Target, a PilZ domain-containing protein: MEQDRRRTPRYPFEASIEMREGSSQDKRTARVTGLSLNGCYVSTESPYPEGTSMTVKVFTATEFYEGQASVIYIQEKLGMGLMFTETRPYYLMVLRKWLLSAMMAKKETSK

Starting binder, a nanobody: QVQLQESGGGLVQAGGSLRLSCAASGTIFSFYAMGWYRQAPGKERELVAGINKYGDTYYADSVKSRFTISRDNAKNTVYLQMNSLKPEDTAVYYCAAIEGIKRPRRYWGQGTQVTVSS

Backbone model:
């Protein structure tokens, strides 16, 4: 019996993300389209290589998250999965609020 | 394990339309990104359209505005609507499923032939 390899589920979520690779001063902006407790999915045709470490800021119209992340997988031309690797306690609350809202919205539409 | 079965290929005149389908069986379809690749004789396989689990799409420049990818998670099926077909679109079309997890596995269908005559 093969073990389930899936990570924590990601729910549909809409936000912007600014990413800064390593210690670079250059940043890239893209869309976040999925959120989980431990990370997010970034929709981009030009994903960073798997294993890339970065500083990220994820923001909506009203709130933002800041933290560290790394690329855990790529889907060529579609995007990449990020894992949050360092998150301050305040931003954990922001993530939990966003996730709860995304989960509640999904339940209302999947009736 | 995921198994993929393509259908809908065939012979069509230039300017015509075809709709390809790819039925997936096995594990949970909704966790996968899906893609359509094509391979013409003597050429490398190329990604022509993709769709992730969130509904974001990608199209190669050569098919943009003419092809539309969509997915129906309830039916475990991904579609490629191909309009305004050109002889250059002649190829074997392959469906692919790509996991959205660490060290993603990739699965392929057997392919379906599309032939566009002038």
């Amino acid at each position: 019996m093969e073990q389930d390899r899936r990570r924590t589920p990601r729910y549909p979520f809409e936000a912007s993300i600014e990413m800064r690779e390593g210690s670079s001063q250059d940043k890239r902006t893209a869309r976040v389209t999925g959120l989980s407790l431990n990370g997010c999915y970034v929709s981009t045709e030009s994903p960073y290589p798997e294993g890339t470490s970065m500083t990220v800021k994820v923001f909506t119209a009203t709130e933002f998250y800041e933290g560290q992340a790394s690329v855990i997988y790529i889907q060529e031309k579609l995007g990449m999965g990020l894992m949050f690797t360092e998150t301050r306690p305040y931003y954990l609350m922001v993530l939990r609020k966003w996730l709860l809202s995304a989960m509640m919205a999904k339940k209302e539409t999947s009736k | 394990q995921v198994q993929l079965q393509e259908s809908g290929g065939g012979l069509v005149q230039a300017g015509g339309s075809l709709r390809l389908s790819c039925a997936a069986s096995g594990t949970i379809f909704s966790f996968y990104a899906m893609g359509w690749y094509r391979q013409a004789p003597g050429k490398e396989r190329e990604l022509v359209a993709g769709i992730n689990k969130y509904g974001d799409t990608y199209y190669a420049d050569s098919v943009k505005s003419r092809f539309t990818i969509s997915r129906d998670n309830a039916k475990n099926t991904v579609y490629l609507q191909m309009n305004s077909l050109k002889p250059e679109d002649t190829a074997v079309y392959y469906c692919a499923a790509i996991e959205g997890i660490k060290r993603p596995r990739r699965y392929w269908g057997q392919g379906t032939q599309v032939t566009v005559s002038s």

The site centered on target strand residues T33, G34, Y41, S43, Y73 and Q75, with neighboring loops. The binder's CDR2 loop covered the patch around target Y41, while CDR3 ran past target Y73 and Q75 to R5. Numbering is sequential along each chain and follows no antibody scheme. Every structure and outcome here was computed, and none was measured in a laboratory.

## Candidate 1

The modeled complex suggested that N to V at position 52 with D to Y at position 56 greatly loosened binding versus the starting design. Binder N52 had rested on target Y41, while D56 formed a salt bridge with target R31 and a hydrogen bond to S43. Without these small polar side chains, no reliable pose emerged.

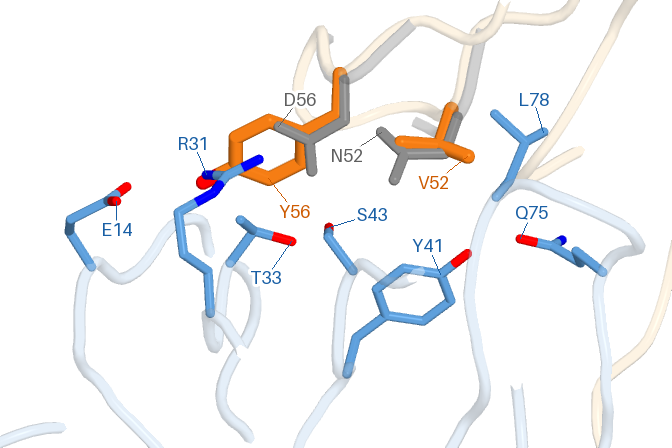
N to V at 52 and D to Y at 56, with old side chains gray, new ones orange, and target residues including R31, Y41 and S43 blue. Each close-up shows one of several predicted models, with close polar atoms joined by dashes; the text goes by what most predictions agree on, which may be fewer bonds.

## Candidate 2

With Y to N at position 54 and I to R at position 101, predicted engagement faded sharply. Binder Y54 had covered target P12, T33, G34 and Y41, and I101 had lain against target R5 and R6. The variant could not be placed confidently, perhaps because asparagine cannot cover as much surface as a ring.

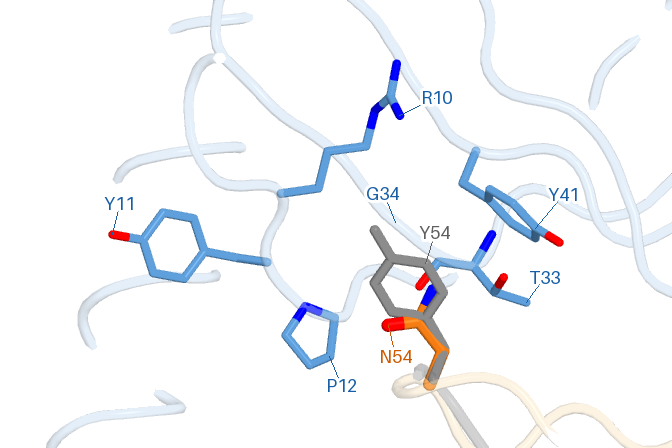
Y to N at 54, with target P12, T33, G34 and Y41.

## Candidate 3

Following I to D at position 28 and G to V at position 50, the nanobody was predicted to bind far more weakly. Binder I28 had no stable contact and G50 only grazed target L78, so lost contacts did not explain why the pose became uncertain.

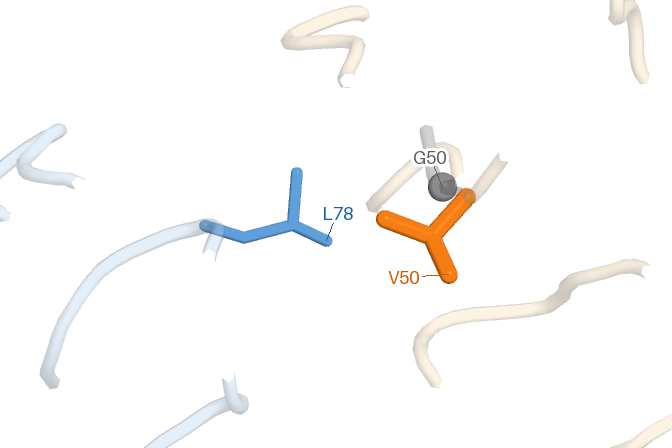
G to V at 50, with target L78.

## Candidate 4

Modeling suggested that I to V at position 101 with K to G at position 102 greatly loosened binding. Binder I101 had touched target R5 and R6, and K102 had made a backbone hydrogen bond with R5. No dependable pose remained, possibly because glycine made CDR3 too flexible.

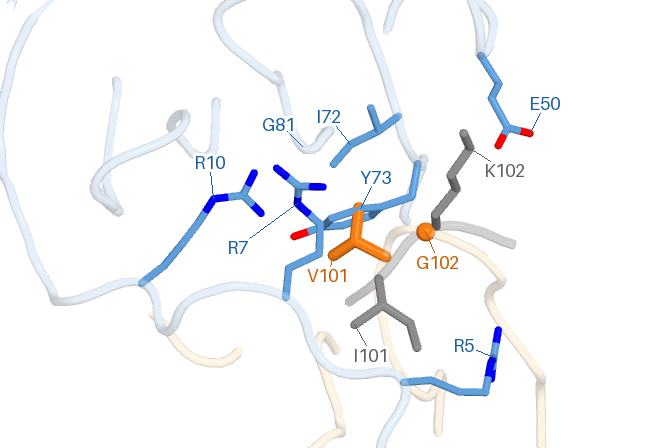
I to V at 101 and K to G at 102, with target R5, R7 and Y73.

## Candidate 5

With N to Q at position 52 and I to V at position 101, engagement was expected to fade steeply. Glutamine lengthened a side chain already against target Y41, while valine shortened one against target R5 and R6. Either could have caused the loss of a clear pose.

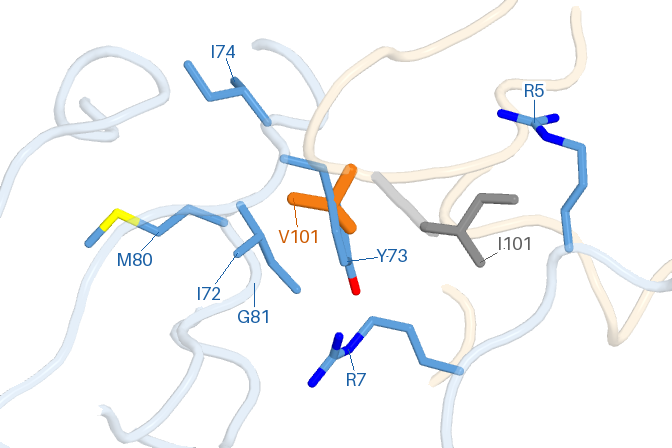
I to V at 101, with target R5, R7 and Y73.

## Candidate 6

Following G to S at position 100 and K to H at position 102, predicted binding was far weaker. The old residues had made backbone hydrogen bonds with target Y73 and R5, respectively. The binder now docked differently, with S100 lacking a steady partner and H102 only brushing target R7, T8 and P9.

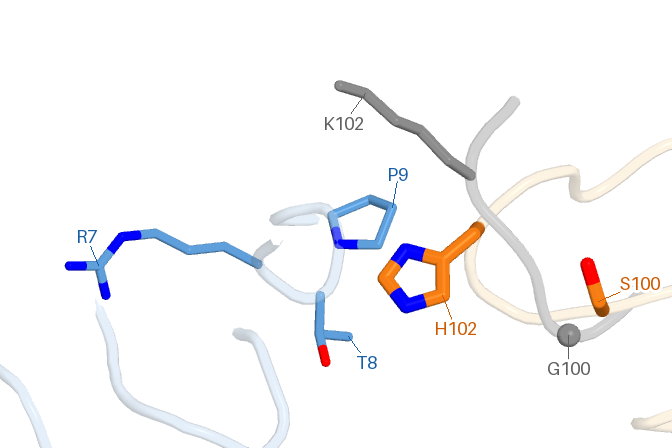
G to S at 100 and K to H at 102, with target R7, T8 and P9.

## Candidate 7

The modeled complex suggested that Y to W at position 58 with R to L at position 103 loosened binding. Binder W58 kept the packing against target E45 and K77 and added a hydrogen bond to E45, but position 103 lost its backbone bond with target R5.

The pose shifted, gaining contacts with target I74 and E76 but breaking the links from binder D56, I98 and E99 to target S43, Q75 and R5, respectively. The losses apparently outweighed the gains.

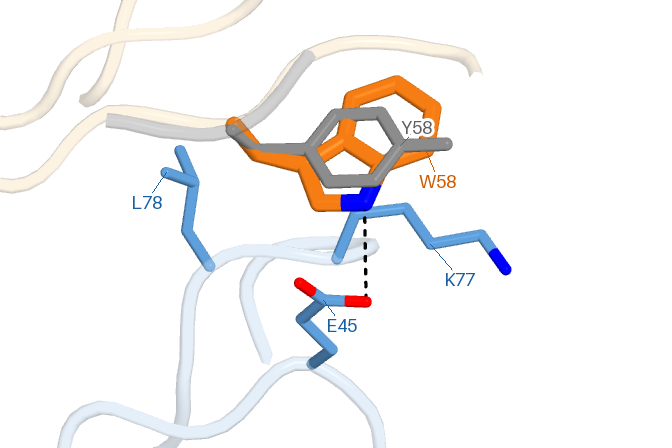
Y to W at 58, with target E45, K77 and L78.

## Candidate 8

With E to R at position 99 and G to F at position 100, computed engagement fell sharply, leaving no trustworthy pose. Binder E99 had formed a salt bridge with target R5, which arginine would be expected to repel. Phenylalanine may also have crowded the backbone contact with target Y73.

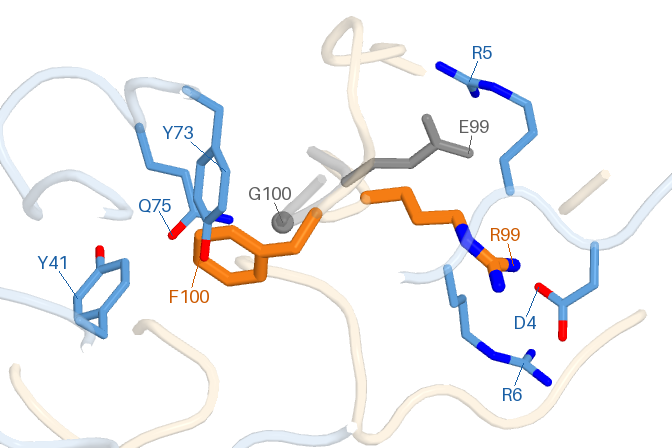
E to R at 99 and G to F at 100, with target R5, Y73 and Q75.

## Candidate 9

Following G to R at position 50 and Y to H at position 54, the nanobody was predicted to bind much more weakly. Its placement was unresolved. Arginine may not have fitted near target L78, and the smaller, more polar histidine may have covered target P12 and Y41 poorly.

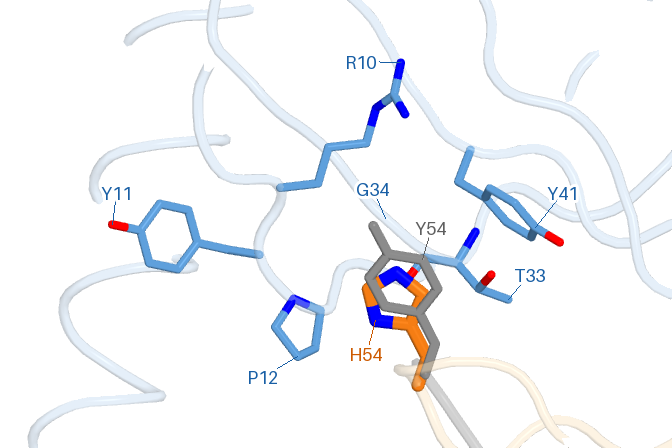
Y to H at 54, with target P12, T33, G34 and Y41.

## Candidate 10

Modeling suggested that D to K at position 56 with I to R at position 101 tightened binding versus the starting design. Both substitutions were carried forward in the current lead.

Binder K56 lay against target S43 without the former salt bridge to R31, and binder R101 only grazed target Y73. Elsewhere, binder N52 gained a hydrogen bond to the target L78 backbone, and binder R105 no longer sat near the like charge of target R5. These changes may have offset the loss of binder E99's salt bridge and G100's hydrogen bond, though neither substitution could be credited alone. Since R101 was tolerated here, N54 became the likelier problem in candidate 2.

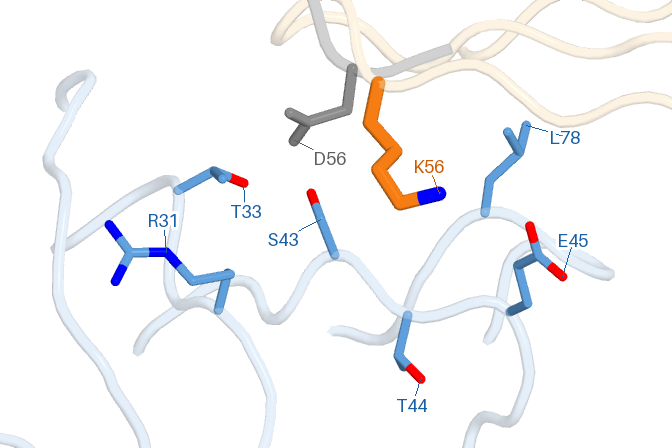
D to K at 56, with target R31, T33 and S43.

## Candidate 11

With Y to F at position 54 and R to V at position 101, predicted engagement remained about steady, and the current lead was kept. Binder F54 covered the same patch as tyrosine plus target R10, suggesting that the hydroxyl was dispensable. Binder V101 traded a light touch on target Y73 for packing against R6 and R7. CDR3 gained two backbone hydrogen bonds, but its R105 approached the like charge of target R6.

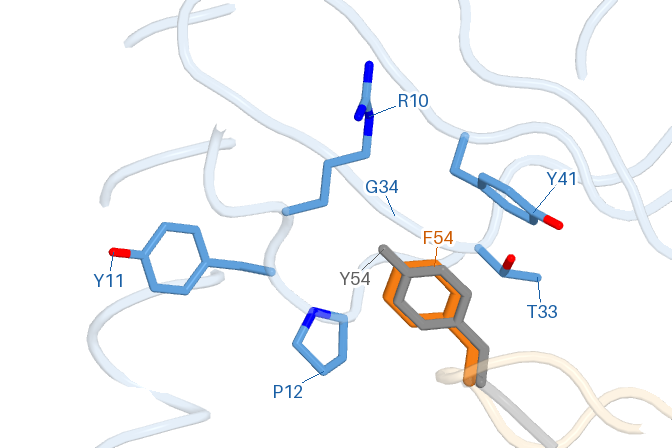
Y to F at 54, with target R10, P12 and Y41.

## Candidate 12

Following Y to R at position 54 and Y to D at position 58, computed binding was far weaker, with no convincing pose. Charges replaced the rings that had lain on target P12 and Y41 and on target E45 and K77. Lost packing was a plausible cause, and aspartate may also have repelled E45.

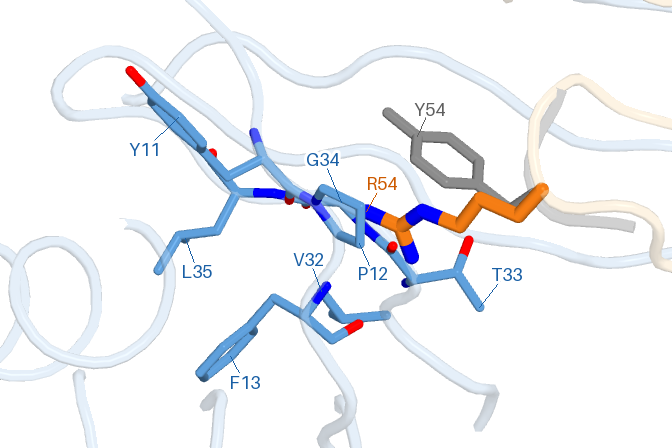
Y to R at 54, with target P12, T33 and G34.

## Candidate 13

The modeled complex suggested that G to E at position 50 with G to L at position 100 greatly loosened binding. Binder G50 had skimmed target L78, and G100 target Y73 and Q75. The binder took another pose in which neither new residue held a contact, perhaps because the original lacked room for them.

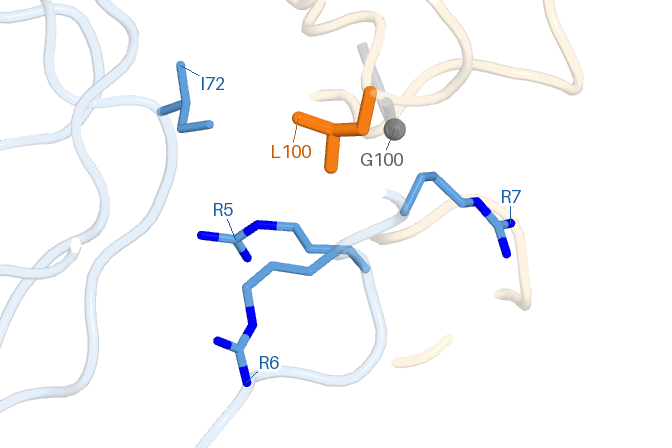
G to L at 100, with target R5, R6, R7 and I72.

## Candidate 14

With K to R at position 53 and Y to F at position 54, predicted engagement intensified, and both substitutions joined the current lead. Binder K53 had lacked a steady partner, whereas R53 hydrogen-bonded to the backbone of target R10. Binder F54 kept the tyrosine's contacts. Arginine's guanidinium group is well suited to bonding with a backbone carbonyl, which offered a possible explanation, but R53 was never tested alone.

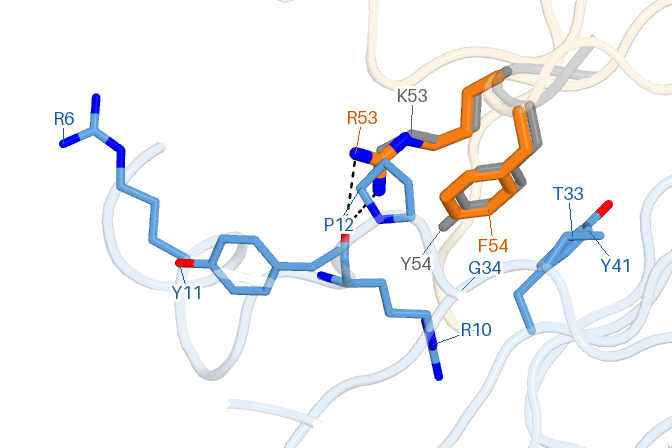
K to R at 53 and Y to F at 54, with target R10, P12 and Y41.

## Candidate 15

Following N to Q at position 52 and F to Y at position 54, the nanobody was expected to bind far more weakly, and its pose was undetermined. Binder N52 had nestled against target Y41 and L78, hydrogen-bonding to S43 and the L78 backbone. Because tyrosine had served in earlier leads, glutamine's extra length was the likelier cause, consistent with candidate 5.

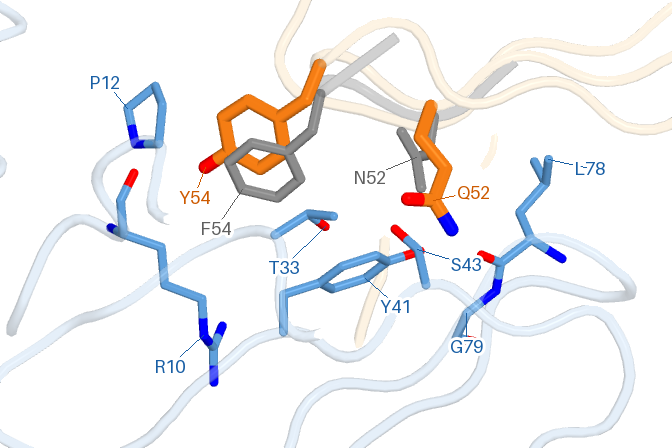
N to Q at 52 and F to Y at 54, with target Y41, S43 and L78.

## Candidate 16

Modeling suggested that I to L at position 51 with G to M at position 100 greatly loosened binding. The old residues had only brushed target L78, Y73 and Q75, so their contacts did little to explain the absence of a reliable pose. Altered loop shape was one possibility.

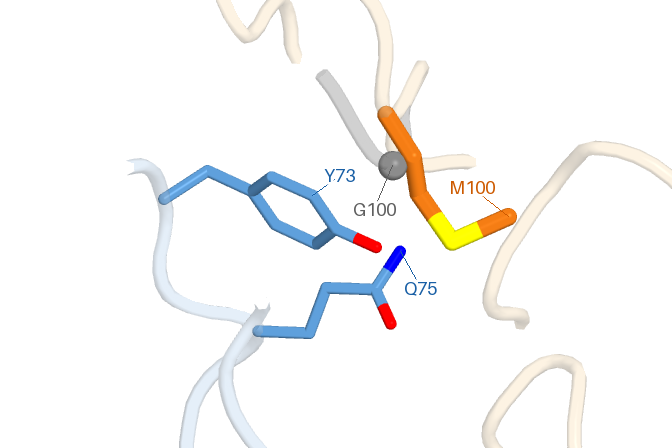
G to M at 100, with target Y73 and Q75.

## Candidate 17

With F to Y at position 54 and G to S at position 100, predicted engagement faded sharply. Binder S100 pressed against target Y73 and hydrogen-bonded to Q75, both of which glycine had only grazed. However, the ring at binder position 54 lost target P12, and binder N52 and R53 lost their bonds to the target backbone. A local gain in CDR3 may have come at CDR2's expense.

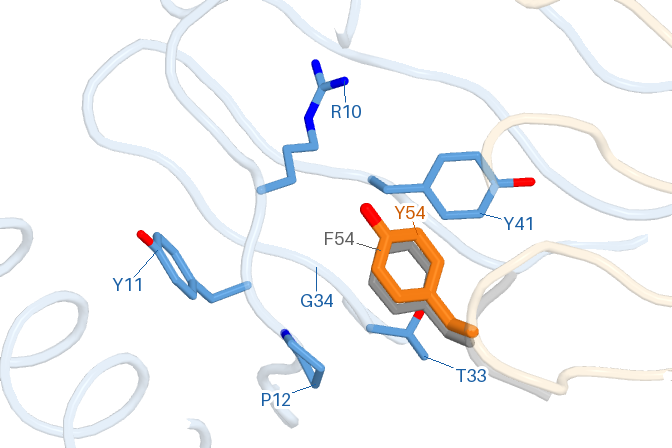
F to Y at 54, with target P12, T33, G34 and Y41.

## What the target favored

The best design was candidate 14: QVQLQESGGGLVQAGGSLRLSCAASGTIFSFYAMGWYRQAPGKERELVAGINRFGKTYYADSVKSRFTISRDNAKNTVYLQMNSLKPEDTAVYYCAAIEGRKRPRRYWGQGTQVTVSS

It differed from the start by R53, F54, K56 and R101 and was predicted to bind more strongly, with moderate confidence in the modeled interface.

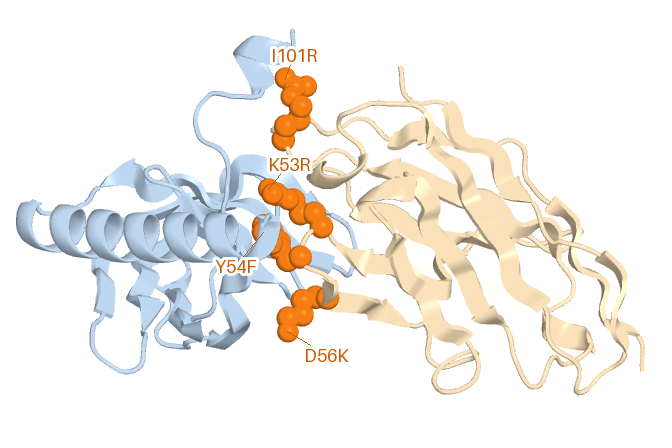
The final complex, with the target pale blue, the binder pale orange and the substituted side chains as orange spheres.

The predictions favored a closely fitted CDR2: a short amide at binder position 52 for target S43 and L78, arginine at 53 for the target R10 backbone, and phenylalanine or tyrosine at 54 over target P12, T33, G34 and Y41. They also favored tyrosine at binder position 58 against target E45 and K77, and lysine at 56 together with arginine at 101. In CDR3, binder I98 and E99 held target Q75 through backbone hydrogen bonds, binder P104 rested on target Y73, and binder E99 and R106 supplied opposite charges for target R5 and E76.

The predictions argued against replacing binder G50, G100 or N52, or placing asparagine, histidine or arginine at 54. Every such candidate fared far worse, although the substitutions always came in pairs, so each single-position rule remained an inference.